Biochemist: The site we are looking at on aspartate 1-decarboxylase features a phenylalanine, on a strand near the end of the chain. The binder is a nanobody, and both chains are numbered sequentially.

The target sequence is: MLMNMLRSLLKSKIHRATVTGGDVNYIGSITIDKKLMDLVDLWSGEEVLVVDNTNGERLVTYAIEGEENSGVIFMNGAAAHKIKKGDSITIIAFAQSETRIKSKVILVGKDNKFVNFLGE

The starting nanobody is: EVQLVESGGGLVQAGGSLRLSCVASGITIENNLLAWYRQPPGNERDWVATINNRVTLEADSVKGRFTVSRDNAKNTLYLQMNSLEPEDTATYYCWDHLYDIWGQGTLVTVSS

The two are predicted to dock like this:
């Protein structure tokens, strides 16, 4: 295989999650229910783009694990200034790859429970 | 060619059990994200259960009654269905996320 171009490709997406809280006084990150992270192959410490569907803000931070099956989506630190409890957000992670990858994309519903996989 | 073939469906009385199998050919399913869906008569196809390397997850309507598992040596996905109810009547399909392929389905009918 010839080394070609290393591309930043969609790897993980959690679509239309509801923010459950935030605290500007914590070190910057986003806390995400571990079950959801496992479904989309998202690791603690991994860089994420967070897009706020409610207000149009977007920011980059990193994920940390929240309690499994809790539905938690919590904005820590400066992100809590822009993204508020009750907002609808999309959480996106990318991977660097020389070849195409198959992204894992999920839709969540009430209480951030898994609903279904989406095509991407 | 890649194929998924479901089996194990049939007629069963309420309270009974069935084990569905989904045998993959043309690929190895080890480490793949796999799921079971079902389509009740006259309704949309609904998600039932999912398995990958880290987790299993079952829909609330079947949690505690259905268990998804796989046997990598047999290249087979399973759905163990216990305490079956008439509302579980549906055609059950397996799905492989990586290849975005579906099986032909196996019919489960649960009588009162």

What surrounds that phenylalanine?

Structural biologist: It is the target's F117, sharing a strand with K113, F114 and N116. The site also includes helix residues K35, D38 and L39, the following loop with D41 and L42, and the stretch from K102 to K104. All structures here are computed, and each change in binding is a model's judgment of the predicted interface, not a measurement.

Biochemist: With the start as our working design, what does V55A in the binder's CDR2 do?

Structural biologist: It is predicted to be very damaging. V55 rests against the target's K35, D38 and L39, and with alanine the model cannot place the binder reliably. Trimming the side chain probably leaves too little contact with that helix.

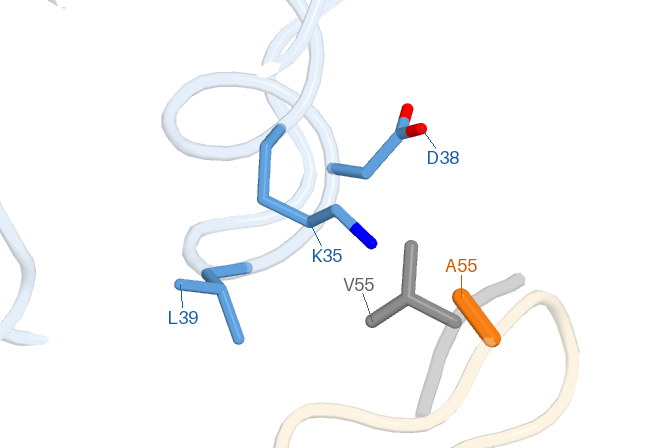
V55A overlaid on the earlier pose near target K35, D38 and L39, with the old side chain gray, the new one orange and target residues blue. Each close-up shows one of several predicted models, with close polar atoms joined by dashes; the description keeps to bonds found in a majority of the models.

Biochemist: What about L33M, T50Y and T56Q together?

Structural biologist: A large predicted loss. Originally L33 in CDR1 touches target K104 and F117, T50 in CDR2 touches F117, and the backbone of T56 hydrogen-bonds to target K35. The variant has no dependable pose, and the blame cannot be assigned to any one change.

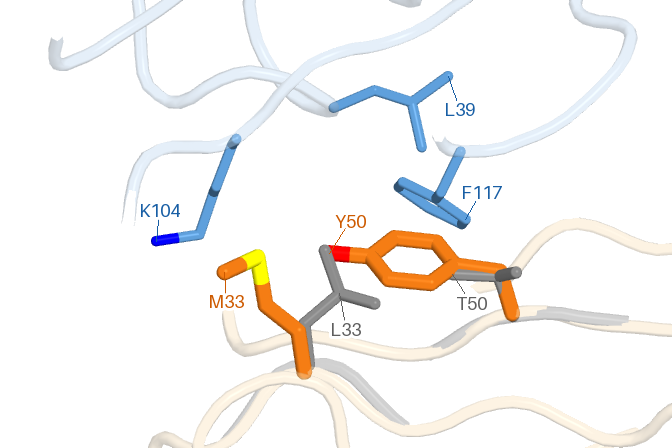
L33M and T50Y superposed on the earlier pose, with target L39, K104 and F117.

Biochemist: And L33W alone?

Structural biologist: Predicted binding is much weaker. Leucine's packing against target K104 and F117 gives way to an uncertain arrangement. The bulky indole may not fit among these neighbours.

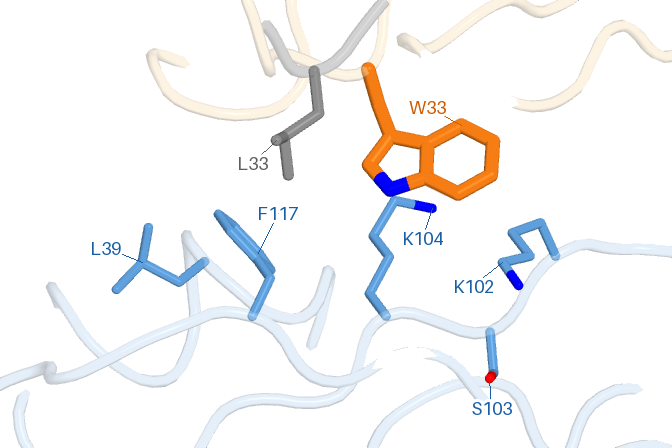
L33W with target L39, K102, S103, K104 and F117.

Biochemist: How does T28I, also in CDR1, fare?

Structural biologist: It comes out far behind in the prediction. T28 has no consistent contact with the target, so the contacts do not explain why the pose becomes unreliable.

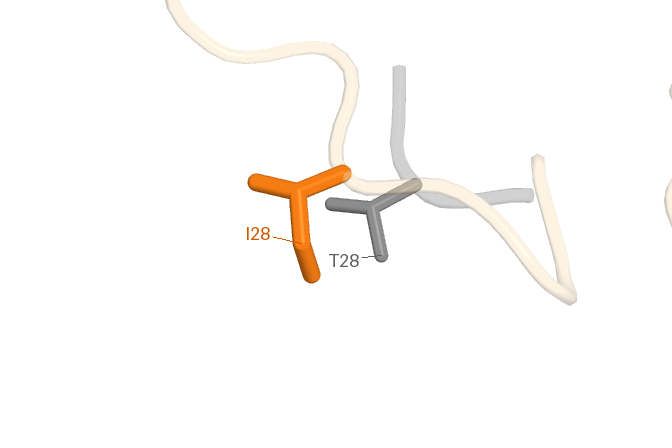
T28I, with no target residue close enough to draw.

Biochemist: What happens with L98Y in CDR3?

Structural biologist: Predicted affinity decreases sharply. L98 only grazes target K102, and with tyrosine no clear binding mode emerges. So light a contact says little about the cause.

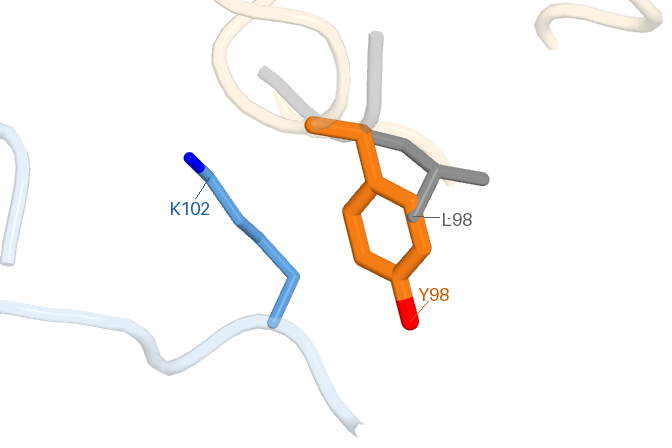
L98Y beside target K102.

Biochemist: And N52H in CDR2?

Structural biologist: That is predicted to be severely damaging. N52 hydrogen-bonds to the backbone of target D38. Histidine's ring may not reproduce that geometry, though the pose is too uncertain to tell.

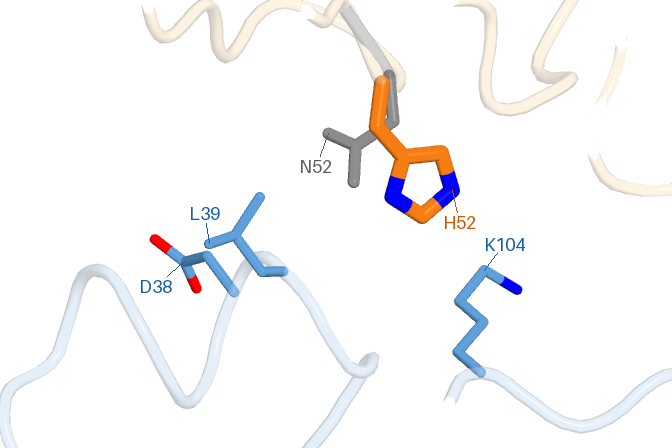
N52H laid over the earlier pose, near target D38, L39 and K104.

Biochemist: What does L98I do?

Structural biologist: It brings another large predicted loss. Isoleucine is the same size as the leucine brushing target K102, yet the model no longer settles on a complex. The contacts give no reason.

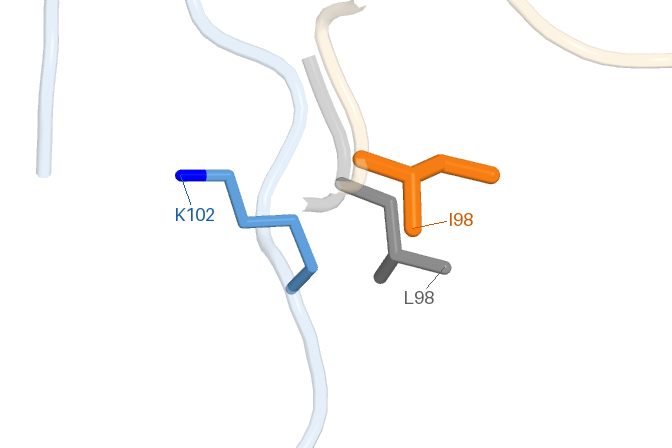
L98I next to target K102.

Biochemist: And the same swap in CDR2, L57I?

Structural biologist: Predicted binding is far weaker. L57 leans on target F114, while the isoleucine variant has no trustworthy placement. Branching next to the backbone may suit this spot poorly.

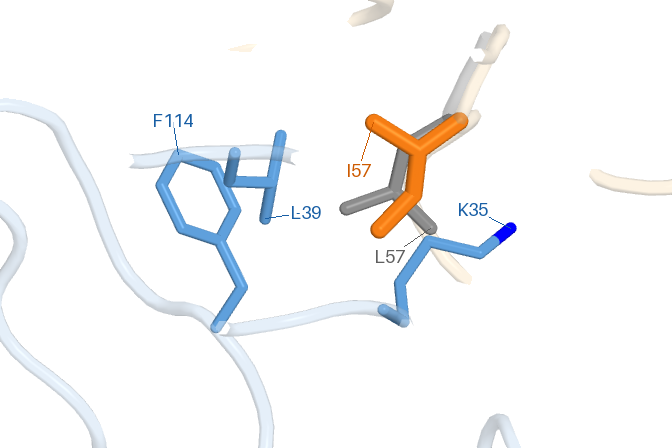
L57I with target K35, L39 and F114.

Biochemist: How about T50K, R54T and T56N, all in CDR2?

Structural biologist: The variant falls far behind in the prediction, with no convincing pose. Threonine cannot make R54's salt bridges to target D38 and D41, and lysine puts a charge where T50 touches target F117. Either could matter, as could replacing T56, whose backbone bonds to target K35.

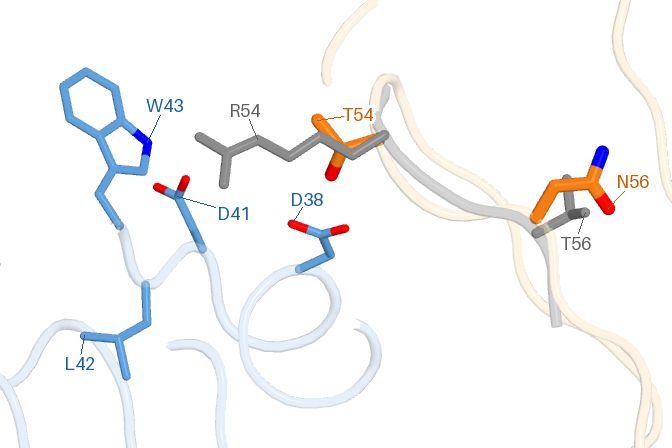
R54T and T56N overlaid on the earlier pose, with target D38, D41, L42 and W43.

Biochemist: What of L33I?

Structural biologist: Predicted affinity decreases steeply, and the binder's position becomes doubtful. Isoleucine keeps the hydrophobic character, so perhaps its shape fits less well than leucine's against target K104 and F117.

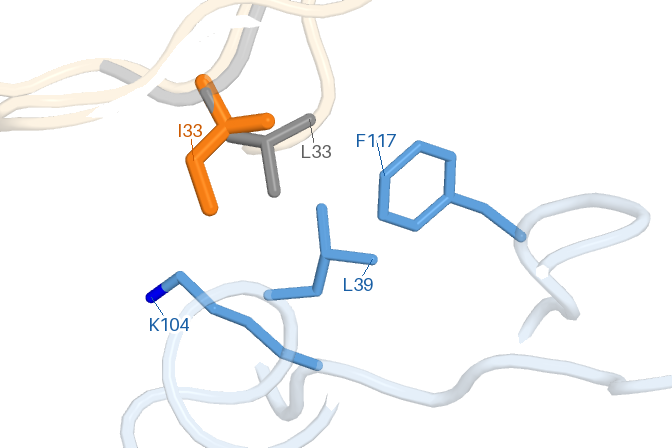
L33I superposed on the earlier pose, near target L39, K104 and F117.

Biochemist: And V55L, T56A and D100E as a set?

Structural biologist: They are predicted to be very damaging. V55 and T56 meet the target helix, and D100 in CDR3 just brushes target K102. There is no reliable new pose to separate their effects. The working design is still the starting sequence.

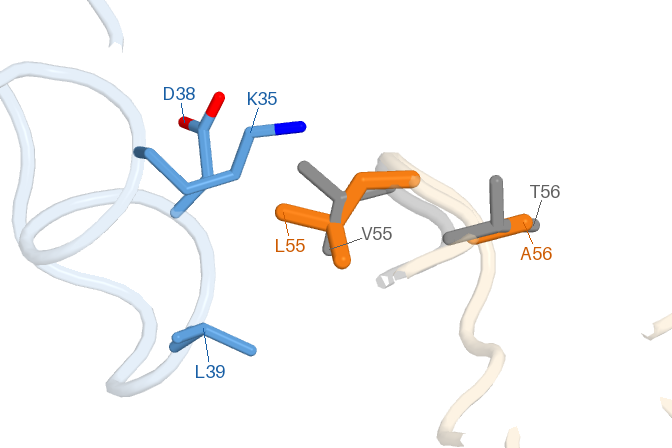
V55L and T56A laid over the earlier pose, with target K35, D38 and L39.

Biochemist: What does L57F do?

Structural biologist: It is predicted to be advantageous. Where leucine touches target F114, phenylalanine lies against K35, D38 and L39 on the helix. Binder N52 gains a hydrogen bond to target D41, while R54 loses its packing on D38 and its salt bridges to D38 and D41. The broad ring covering the helix plausibly outweighs those losses. L57F enters the working design.

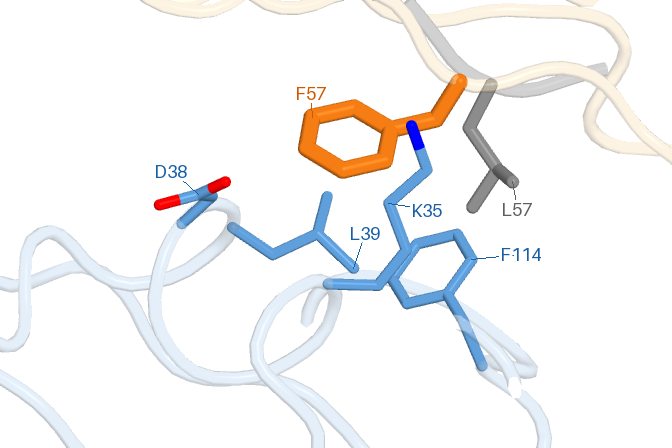
L57F among target K35, D38, L39 and F114.

Biochemist: On that background, what about T50V?

Structural biologist: Predicted affinity increases. Threonine touches target F117, and valine keeps that contact while adding L39. The two have nearly the same shape, so a methyl in place of the hydroxyl probably suits these hydrophobic neighbours better. The working design now carries L57F and T50V.

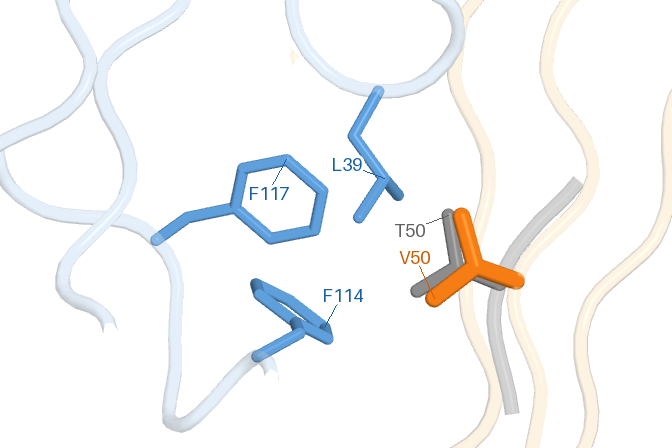
T50V with target L39, F114 and F117.

Biochemist: How does L33W fare in this setting?

Structural biologist: It is again a large predicted loss. Leucine still sits against target K104 and F117, and tryptophan leaves the complex poorly defined. The changes at 50 and 57 are evidently not enough to accommodate it.

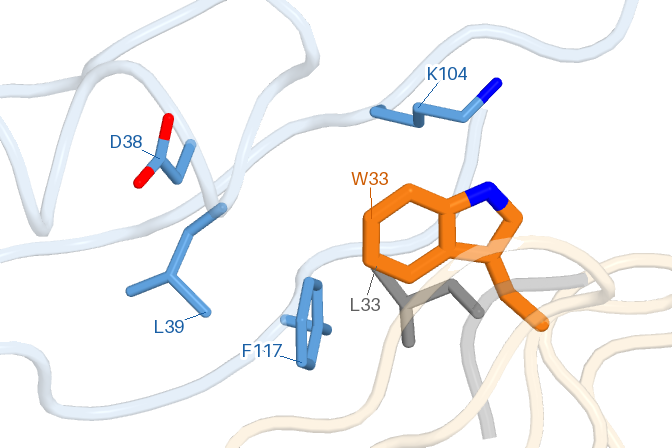
L33W near target D38, L39, K104 and F117.

Biochemist: And L33W combined with N52T and V55A?

Structural biologist: That comes out ahead in the prediction. W33 keeps leucine's contacts with target K104 and F117, adds packing on D41, and hydrogen-bonds to the backbone of L39. T52 only skims target D38, giving up asparagine's hydrogen bonds to the D38 backbone, D41 and K104. A55 touches D38, just as V55 does by this stage. Binder R54 regains its salt bridge to D38 and hydrogen-bonds to the backbone of target L42.

Tryptophan fares badly without these companions, so I infer that one or both make room for it. F57 now covers the helix, which may be why alanine is acceptable at 55. No single change can take the credit, and all three join the working design.

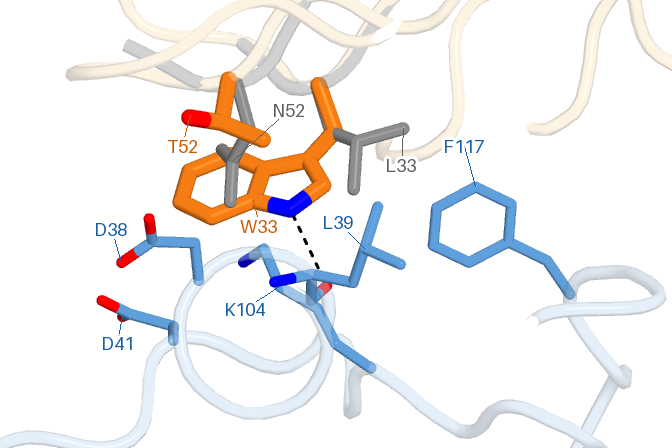
L33W and N52T with target D38, L39, D41, K104 and F117.

Biochemist: From there, what does W33I do?

Structural biologist: Predicted binding is much weaker, and the pose is uncertain. Isoleucine lacks the indole NH for bonding to the target's L39 backbone, and is probably too short to span D41, K104 and F117.

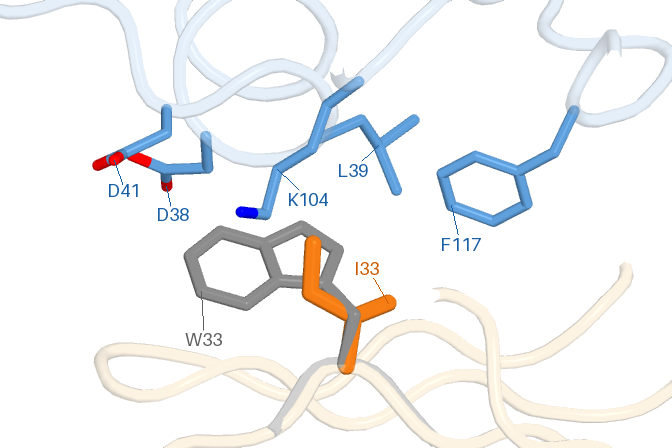
W33I overlaid on the earlier pose, with target D38, L39, D41, K104 and F117.

Biochemist: What about L98F?

Structural biologist: It comes out behind in the prediction. L98 now packs against target K102, and phenylalanine does the same. The ring finds no new partner, but the contacts do not explain the drop.

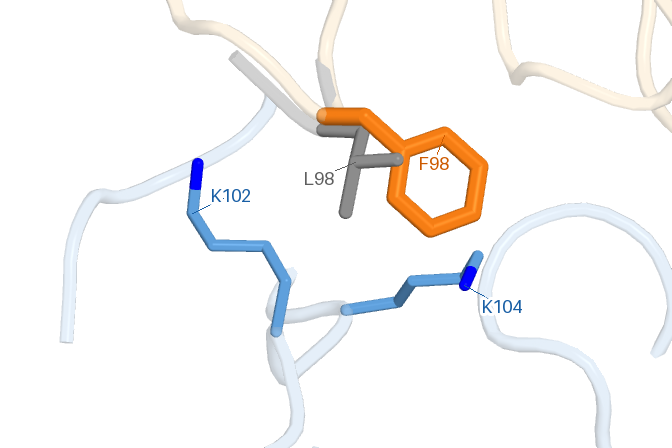
L98F beside target K102 and K104.

Biochemist: And W33D?

Structural biologist: A predicted loss. Aspartate still touches target K104 and forms a salt bridge with it, while binder R54 adds packing on D38 and a salt bridge to D41. But tryptophan's contacts with D41 and F117 disappear, as does its bond to the L39 backbone. The new charge pairs apparently do not replace them.

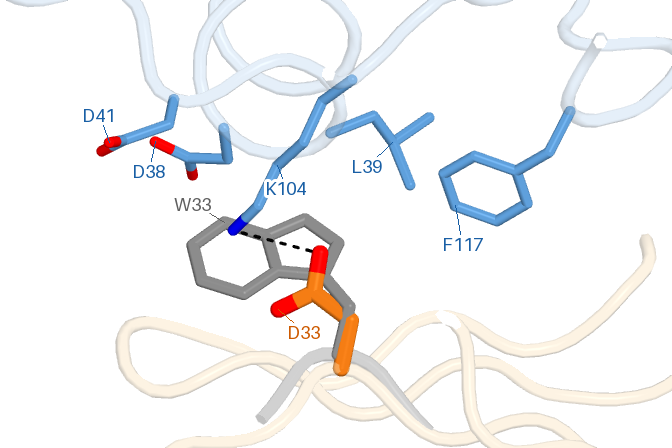
W33D among target D38, L39, D41, K104 and F117.

Biochemist: What happens with L98E?

Structural biologist: It is predicted to be tolerated, with essentially no change. Glutamate trades leucine's packing on target K102 for a salt bridge to K104, and binder H97 gains contact with target F117. These seem to balance, and the working design keeps leucine.

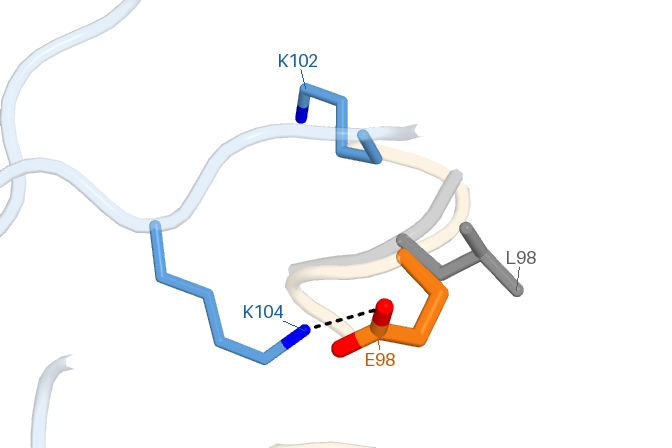
L98E with target K102 and K104.

Biochemist: Which design is best overall?

Structural biologist: The one carrying L33W, T50V, N52T, V55A and L57F. Its predicted binding is far stronger than that of the start, and its interface is modelled with confidence.

Its sequence is: EVQLVESGGGLVQAGGSLRLSCVASGITIENNWLAWYRQPPGNERDWVAVITNRATFEADSVKGRFTVSRDNAKNTLYLQMNSLEPEDTATYYCWDHLYDIWGQGTLVTVSS

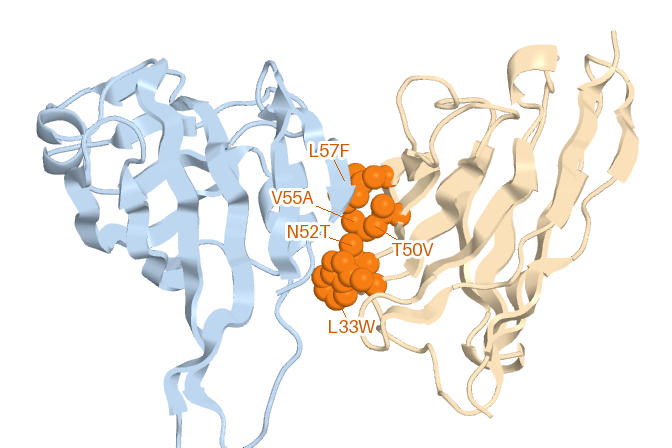
The final complex, with the target pale blue, the binder pale orange and side chains that differ from the start as orange spheres.

Biochemist: So what does this target want from a binder?

Structural biologist: The predictions favor hydrophobic cover over the target's L39 and F117, with polar contacts around it. That means an aromatic ring at binder position 57 against the helix, and a small nonpolar valine at 50 touching both residues. At 33 they favor tryptophan, which combines broad packing with a backbone hydrogen bond, but only in the company of T52 and A55.

The retained binder residues supply the rest. W95 lies on target F117 and W47 on F114, Y37 hydrogen-bonds to N116, and H97 holds the stretch from K102 to K104. R54 pairs with target D38, and D60 with K113. None of these is changed alone, so their importance is inferred from contacts. At 98, leucine and glutamate serve about equally.

The predictions disfavor isoleucine at 28, 33, 57 or 98, aromatic rings at 98, and exchanging the tryptophan's packing for a salt bridge. They also caution against judging positions 33, 52 and 55 separately, because a change predicted to be damaging alone can be part of a gain once its neighbours change.